Mutating a nanobody against Plasmodium IF-3

The target is translation initiation factor IF-3 from Plasmodium, possibly a single domain of it: MKQLKMKSENKTVKQLRITPRIGANDLLIKINSAKQFLIGRHRVKFILTLKGREYTNIENVKKIFNKISEELKPYGNSETMRHSGNVVSQLFNLKAKKKN

The starting binder is a nanobody, numbered sequentially along its chain: QVQLQESGGGLVQPGGSLRLSCAASGDISNILAMGWYRQSPGKQRELVATIDFQGNTKHVYSVKGRFTISRENAKNAWYLQMNSLKPEDTGVYYCHAQFFGGRESWGQGTQVTVSS

Folding the sequences together gives this model.
Amino acid sequence: MKQLKMKSENKTVKQLRITPRIGANDLLIKINSAKQFLIGRHRVKFILTLKGREYTNIENVKKIFNKISEELKPYGNSETMRHSGNVVSQLFNLKAKKKN
Amino acid sequence: QVQLQESGGGLVQPGGSLRLSCAASGDISNILAMGWYRQSPGKQRELVATIDFQGNTKHVYSVKGRFTISRENAKNAWYLQMNSLKPEDTGVYYCHAQFFGGRESWGQGTQVTVSS
Repeated sequence: MKQLKMKSENKTVKQLRITPRIGANDLLIKINSAKQFLIGRHRVKFILTLKGREYTNIENVKKIFNKISEELKPYGNSETMRHSGNVVSQLFNLKAKKKN
Repeated sequence: QVQLQESGGGLVQPGGSLRLSCAASGDISNILAMGWYRQSPGKQRELVATIDFQGNTKHVYSVKGRFTISRENAKNAWYLQMNSLKPEDTGVYYCHAQFFGGRESWGQGTQVTVSS
């Protein structure tokens, strides 16, 4: 029986999990980690899981993702956001390297 | 709750252009992303292009450079500009909305026929 190779592509994407109730300091910690991953040439995916009554605060979810996207703009290119079930995510790709 | 209505389909010669419009009625405040899908005869419905609430767009490879998705927030509408049309672009085009929480809305579809 052929062994399936590990999905090694997924190991090049760093995943950062957040909730809609994340505190401002904790969010900044996650954003700073994302900056370091992008500097290190790893793609980054933010994953937000909605639970219970969190569907009533969609505007805060939008603000969180807008802040992430704004802070990461110098470091990576944002892709179109995706959803699946109660999970909302956004992938940030590497920018092309600048010439010196 | 959200109703989607497409318009702008029709018959066009290869190399021609069409602009599809999708008007949304109802509460669109929870829309995560909007898009266009198409279904060719005998095939499954496939993604063509999306635009999210931040304005990020994605176009599938086969239409990149030829089709452009856009939106007009003041009119609760989004558009698909289709240039350099090919016979393989023929199909029924559906307007699509994804909501936070995973709900979706679909339009009824508009026929696009590209024929020499």

All structures and binding effects here are computed, not measured.

The first mutant is Phe100Ile in the binder's CDR3, where phenylalanine rests against the target's Ile58, Val61, Lys62 and Val88. Predicted binding goes up relative to the start, making this the best design so far. Isoleucine gives up Val88 but keeps the helix contacts, so a compact aliphatic side chain probably fits here more comfortably than a ring.

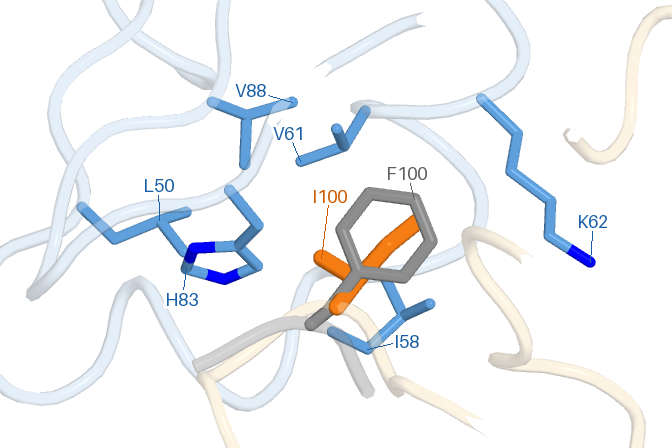
Phe100Ile near the target's Ile58, Val61, Lys62 and Val88, with the old side chain gray, the new one orange and target residues blue. Each close-up shows one of several predicted models, with close polar atoms joined by dashes; the discussion ignores those that don't recur across predictions.

Next come Leu32Phe in CDR1 and Gly102Tyr in CDR3. The leucine touches the target's Met81 and His83, and the glycine backbone hydrogen-bonds to His83. The predicted call is enhanced binding, and both are carried forward. Phe32 additionally reaches the target's Ile58, Arg82 and Val88, while Tyr102 meets its Tyr55 and Gly85. The rings plausibly bury more surface, though the credit cannot be divided.

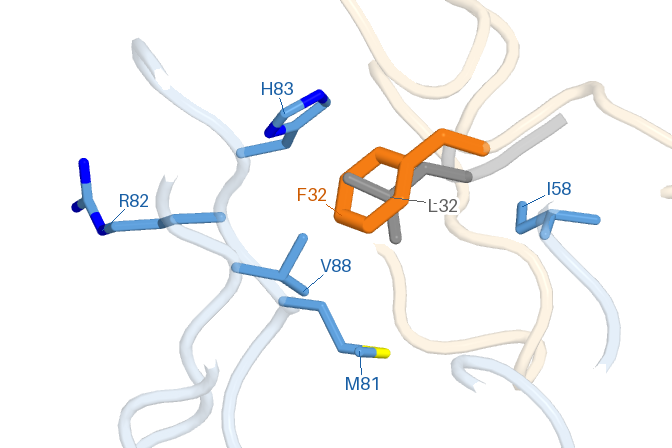
Leu32Phe with the target's Ile58, Met81, Arg82, His83 and Val88.

Ile100Thr with Tyr102Gly alters an isoleucine now lying against the target's Leu50, Ile58 and His83, and a tyrosine against its Tyr55 and Gly85. The pair greatly reduces predicted affinity. Thr100 retains only Ile58, and Gly102 merely grazes His83, so lost nonpolar contact is the likely cost.

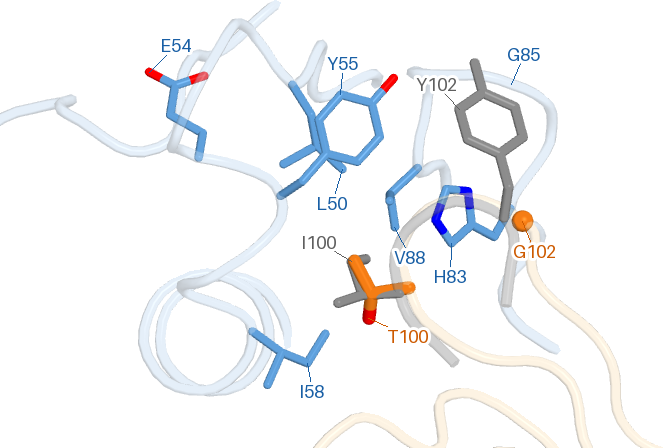
Ile100Thr and Tyr102Gly with the target's Leu50, Tyr55, Ile58, His83 and Gly85.

In CDR2, Phe53Met and Asn56Met replace a ring touching the target's Ile58, Lys62 and Met81, and an amide hydrogen-bonded to its Ser78 and Glu79 backbone. Predicted binding falls far below the best design so far. The model cannot place this mutant reliably, so losing the ring or the hydrogen bonds is only a guess at the cause.

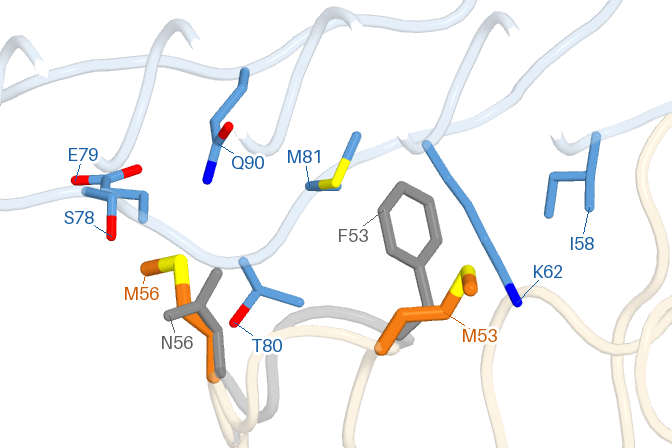
Phe53Met and Asn56Met, overlaid on the earlier pose, near the target's Ile58, Lys62, Ser78, Glu79 and Met81.

Ile100Phe and Tyr102Trp enlarge the CDR3 residues facing the target's Leu50, Ile58 and His83, and its Tyr55 and Gly85, respectively. The prediction is much weaker binding. No dependable pose emerges, though crowding would agree with the earlier preference for isoleucine over phenylalanine.

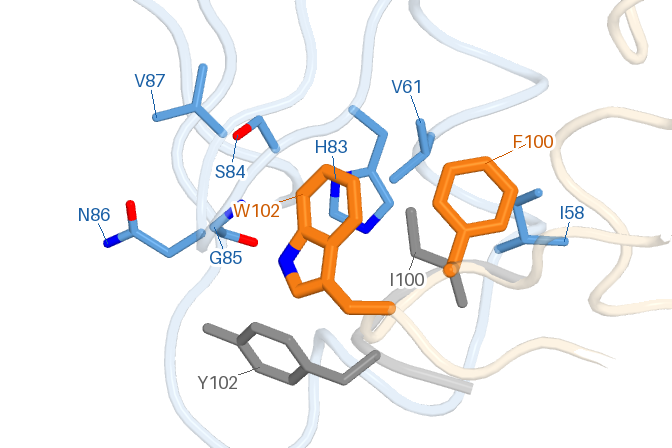
Ile100Phe and Tyr102Trp, overlaid on the earlier pose, near the target's Ile58, Val61, His83 and Gly85.

Ile100Thr alone puts a hydroxyl where isoleucine meets the target's Leu50, Ile58 and His83. The substitution sharply reduces expected affinity. Threonine hydrogen-bonds to the target's Tyr55 backbone but loses Leu50, and the binder's Tyr102 slips off Tyr55. A polar bond apparently cannot repay the hydrophobic contact, and this mutation could by itself account for the earlier loss alongside Tyr102Gly.

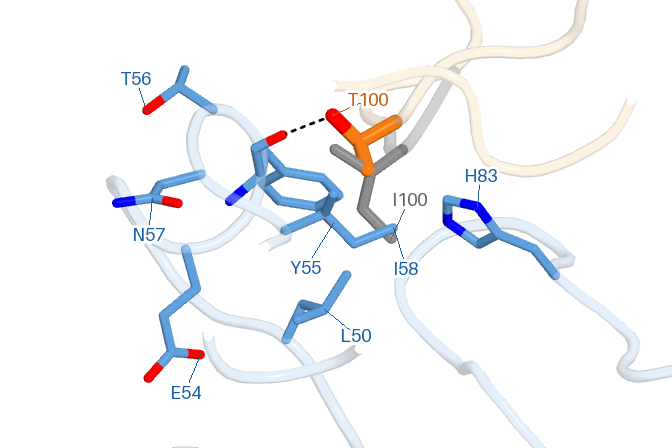
Ile100Thr with the target's Leu50, Tyr55, Ile58 and His83.

Asn56Thr and Thr57Tyr change neighbors in CDR2. The asparagine hydrogen-bonds to the target's Ser78 and Glu79, and the threonine backbone to its Thr80. Computed binding is far down. The binder's Thr56 only leans on Thr80, and Tyr57 finds no lasting partner. Together they seem to undo the polar attachment to this target loop.

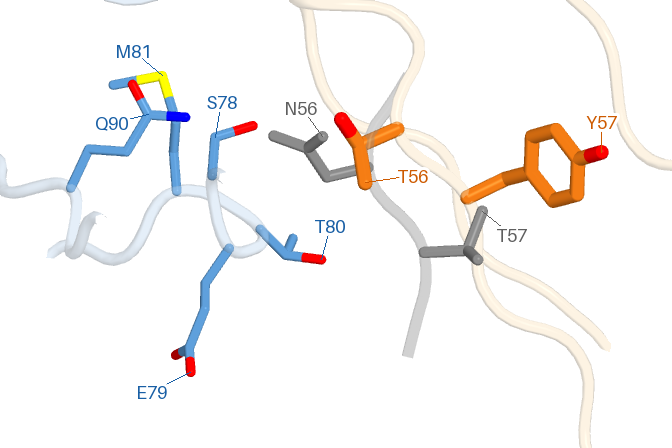
Asn56Thr and Thr57Tyr with the target's Ser78, Glu79 and Thr80.

Gln54Val replaces a CDR2 glutamine that hydrogen-bonds to the target's Asn66, Gln90 and Phe65 backbone and touches Met81. The predicted call is reduced binding. Valine still contacts Phe65, Asn66 and Met81, but its side chain cannot hydrogen-bond, which probably leaves polar target groups unsatisfied.

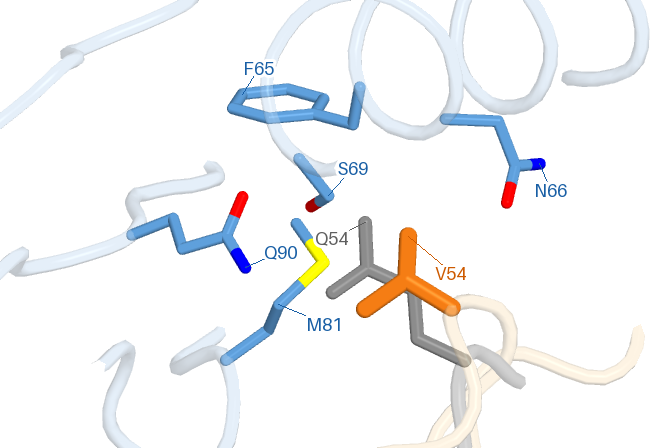
Gln54Val with the target's Phe65, Asn66, Met81 and Gln90.

The following mutant combines Asn30Phe and Ile100Leu. In CDR1, Asn30 hydrogen-bonds to the backbone of the target's Thr56 and Ile58, while Ile100 meets its Leu50, Ile58 and His83. Together they greatly reduce modelled affinity. The pose is too uncertain to interpret, although phenylalanine could not reproduce the asparagine's side-chain hydrogen bonds.

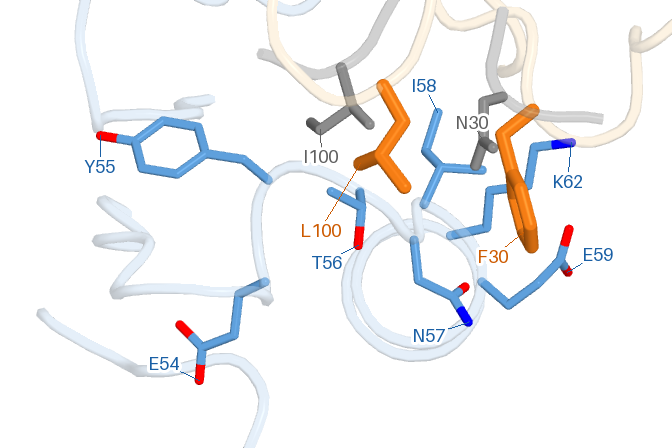
Asn30Phe and Ile100Leu, overlaid on the earlier pose, near the target's Tyr55, Thr56 and Ile58.

Gln98Arg lengthens a CDR3 residue hydrogen-bonded to the target's His83 backbone. Predicted binding drops steeply. Arginine keeps that bond and adds further contact with His83, yet the binder's Phe32 and Phe53 both lose the target's Ile58. The bulkier, charged side chain may be nudging the nanobody out of position.

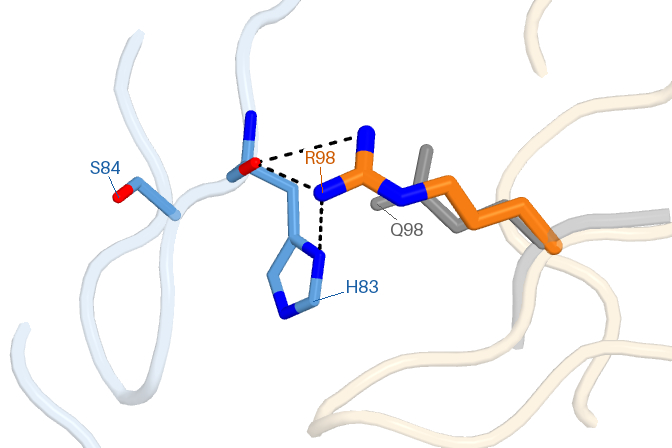
Gln98Arg with the target's His83 and Ser84.

Thr50Gln changes a CDR2 residue that only brushes the target's Thr80. The prediction is essentially no change in binding, and threonine stays. Glutamine makes no persistent contact, suggesting that this position contributes little.

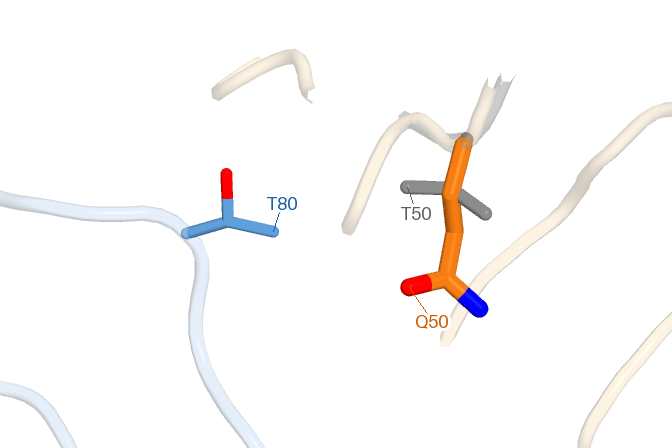
Thr50Gln with the target's Thr80.

Back in CDR3 are Gly101Val and Tyr102Arg. The glycine backbone hydrogen-bonds to the target's His83, and the tyrosine lies against its Tyr55 and Gly85. These substitutions strongly reduce predicted affinity. Val101 keeps the bond and reaches Tyr55, but Arg102 hardly engages the target. Losing the ring or restricting the loop's flexibility could be responsible.

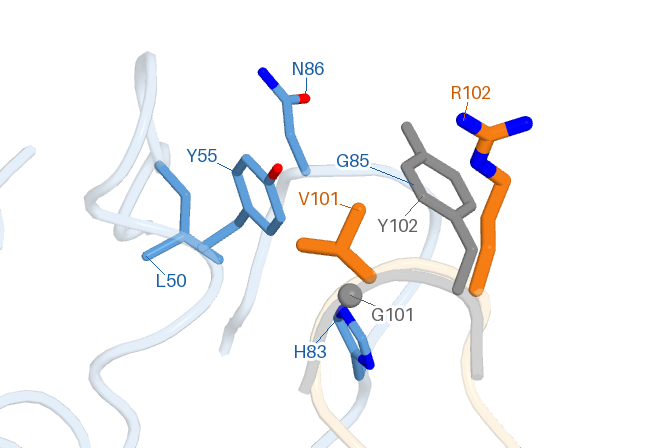
Gly101Val and Tyr102Arg with the target's Tyr55, His83 and Gly85.

Ser29Lys alters a CDR1 residue in glancing contact with the target's Ile58, Glu59 and Lys62. Predicted binding is about flat, so serine is retained. Lysine is equally peripheral and apparently forms no useful salt bridge with Glu59.

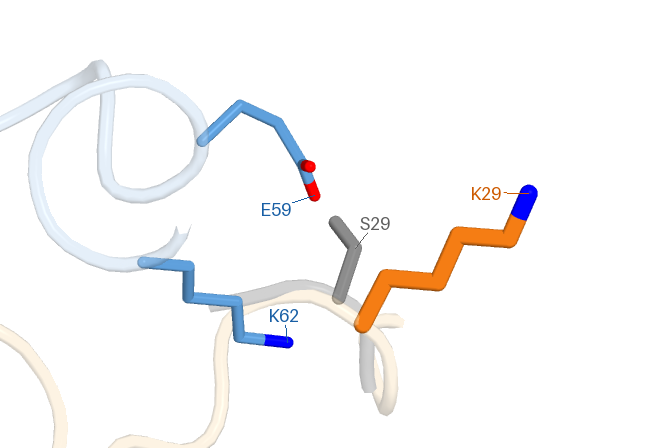
Ser29Lys with the target's Glu59 and Lys62.

Next, Lys58Ala is paired with Ile100Leu. The CDR2 lysine sits close to the target's like-charged Arg82, and the isoleucine touches its Leu50, Ile58 and His83. The predicted call is enhanced binding, and this becomes the best design so far. Ala58 just skims the target's Thr80, while Leu100 adds Tyr55 to the isoleucine's partners. Relief of repulsion and a better hydrophobic fit are both plausible.

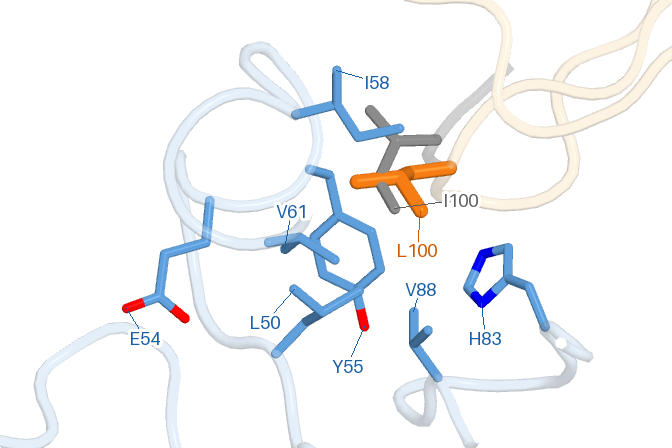
Ile100Leu with the target's Leu50, Tyr55, Ile58 and His83.

Leu100Ile, with Ala58 kept, reverts the leucine nestled against the target's Leu50, Tyr55, Ile58 and His83. The substitution reduces expected affinity. Isoleucine touches the same residues, so local contacts do not explain the difference, though hydrogen bonds from the binder's Ser29 to Lys62 and Gln54 to Ser69 disappear. Leucine thus helps in this background, perhaps through its different branching, which casts suspicion on Asn30Phe in the earlier pairing.

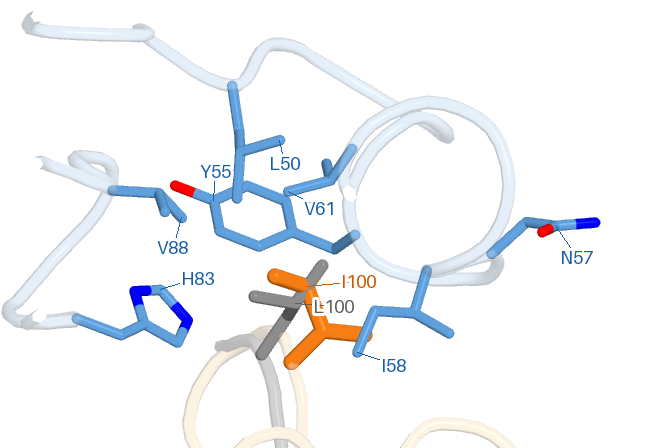
Leu100Ile with the target's Leu50, Tyr55, Ile58 and His83.

Asp52Ser comes with Gly101Ala. The CDR2 aspartate touches the target's Thr80 and Met81 and hydrogen-bonds to the Met81 backbone, while Gly101 bonds to its His83. Computed binding falls far below the best design so far. Ser52 has no stable contact, Ala101 shifts to the target's Tyr55 and Gly85, and the binder's Gln54 loses its bonds to Asn66 and Ser69. Serine may be too short to anchor CDR2, but alanine could share the blame.

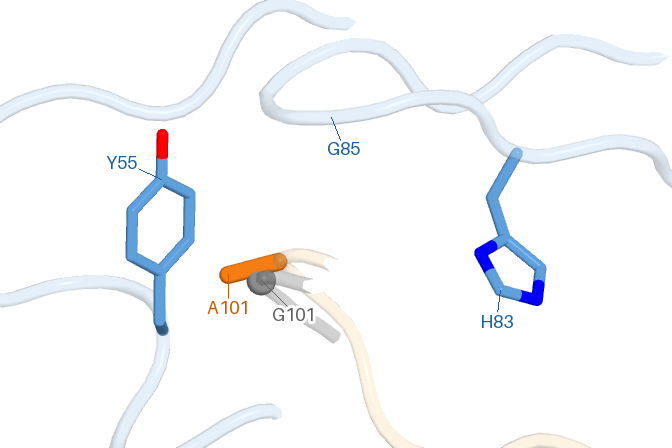
Gly101Ala with the target's Tyr55, His83 and Gly85.

Gln98Tyr puts a ring in place of the glutamine bonded to the target's His83 backbone. The prediction is much weaker binding. There is no trustworthy pose to inspect, but taken with the arginine result, this suggests little room for anything larger than glutamine.

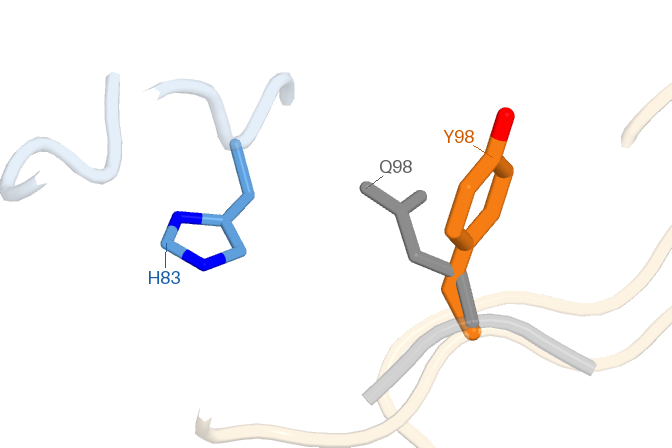
Gln98Tyr, overlaid on the earlier pose, beside the target's His83.

The best design overall carries Leu32Phe, Lys58Ala, Phe100Leu and Gly102Tyr. It is predicted to bind far better than the start, with a confidently modelled interface.

Its sequence is: QVQLQESGGGLVQPGGSLRLSCAASGDISNIFAMGWYRQSPGKQRELVATIDFQGNTAHVYSVKGRFTISRENAKNAWYLQMNSLKPEDTGVYYCHAQFLGYRESWGQGTQVTVSS

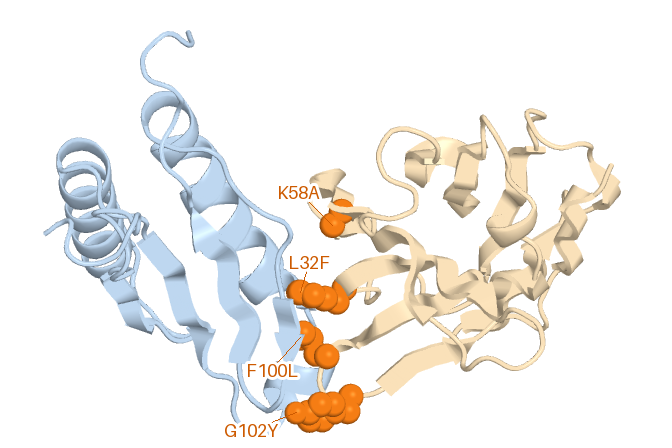
The final complex, with the target pale blue, the binder pale orange and side chains that differ from the start as orange spheres.

The predictions favor a hydrophobic core ringed by hydrogen bonds. Binder position 100 wants a medium aliphatic side chain, preferably leucine, against the target's Leu50, Tyr55, Ile58 and His83. The favored design also has phenylalanines at 32 and 53, spanning the target's Ile58 and Met81, and tyrosine at 102 against its Gly85, though none of these rings was tested alone.

Around that core, the predictions favor the binder's Gln54 for the target's Phe65 backbone, Asn66, Ser69 and Gln90, and Gln98 for the His83 backbone. On evidence from paired mutations only, they also favor keeping the binder's Asn30, Asp52, Asn56, Thr57 and Gly101, and a small neutral residue at 58, near the target's Arg82. Binder positions 29 and 50 tolerate the changes tried. What the predictions argue against is threonine or phenylalanine at 100, extra bulk at 98, and trading hydrogen-bonding side chains for purely hydrophobic ones.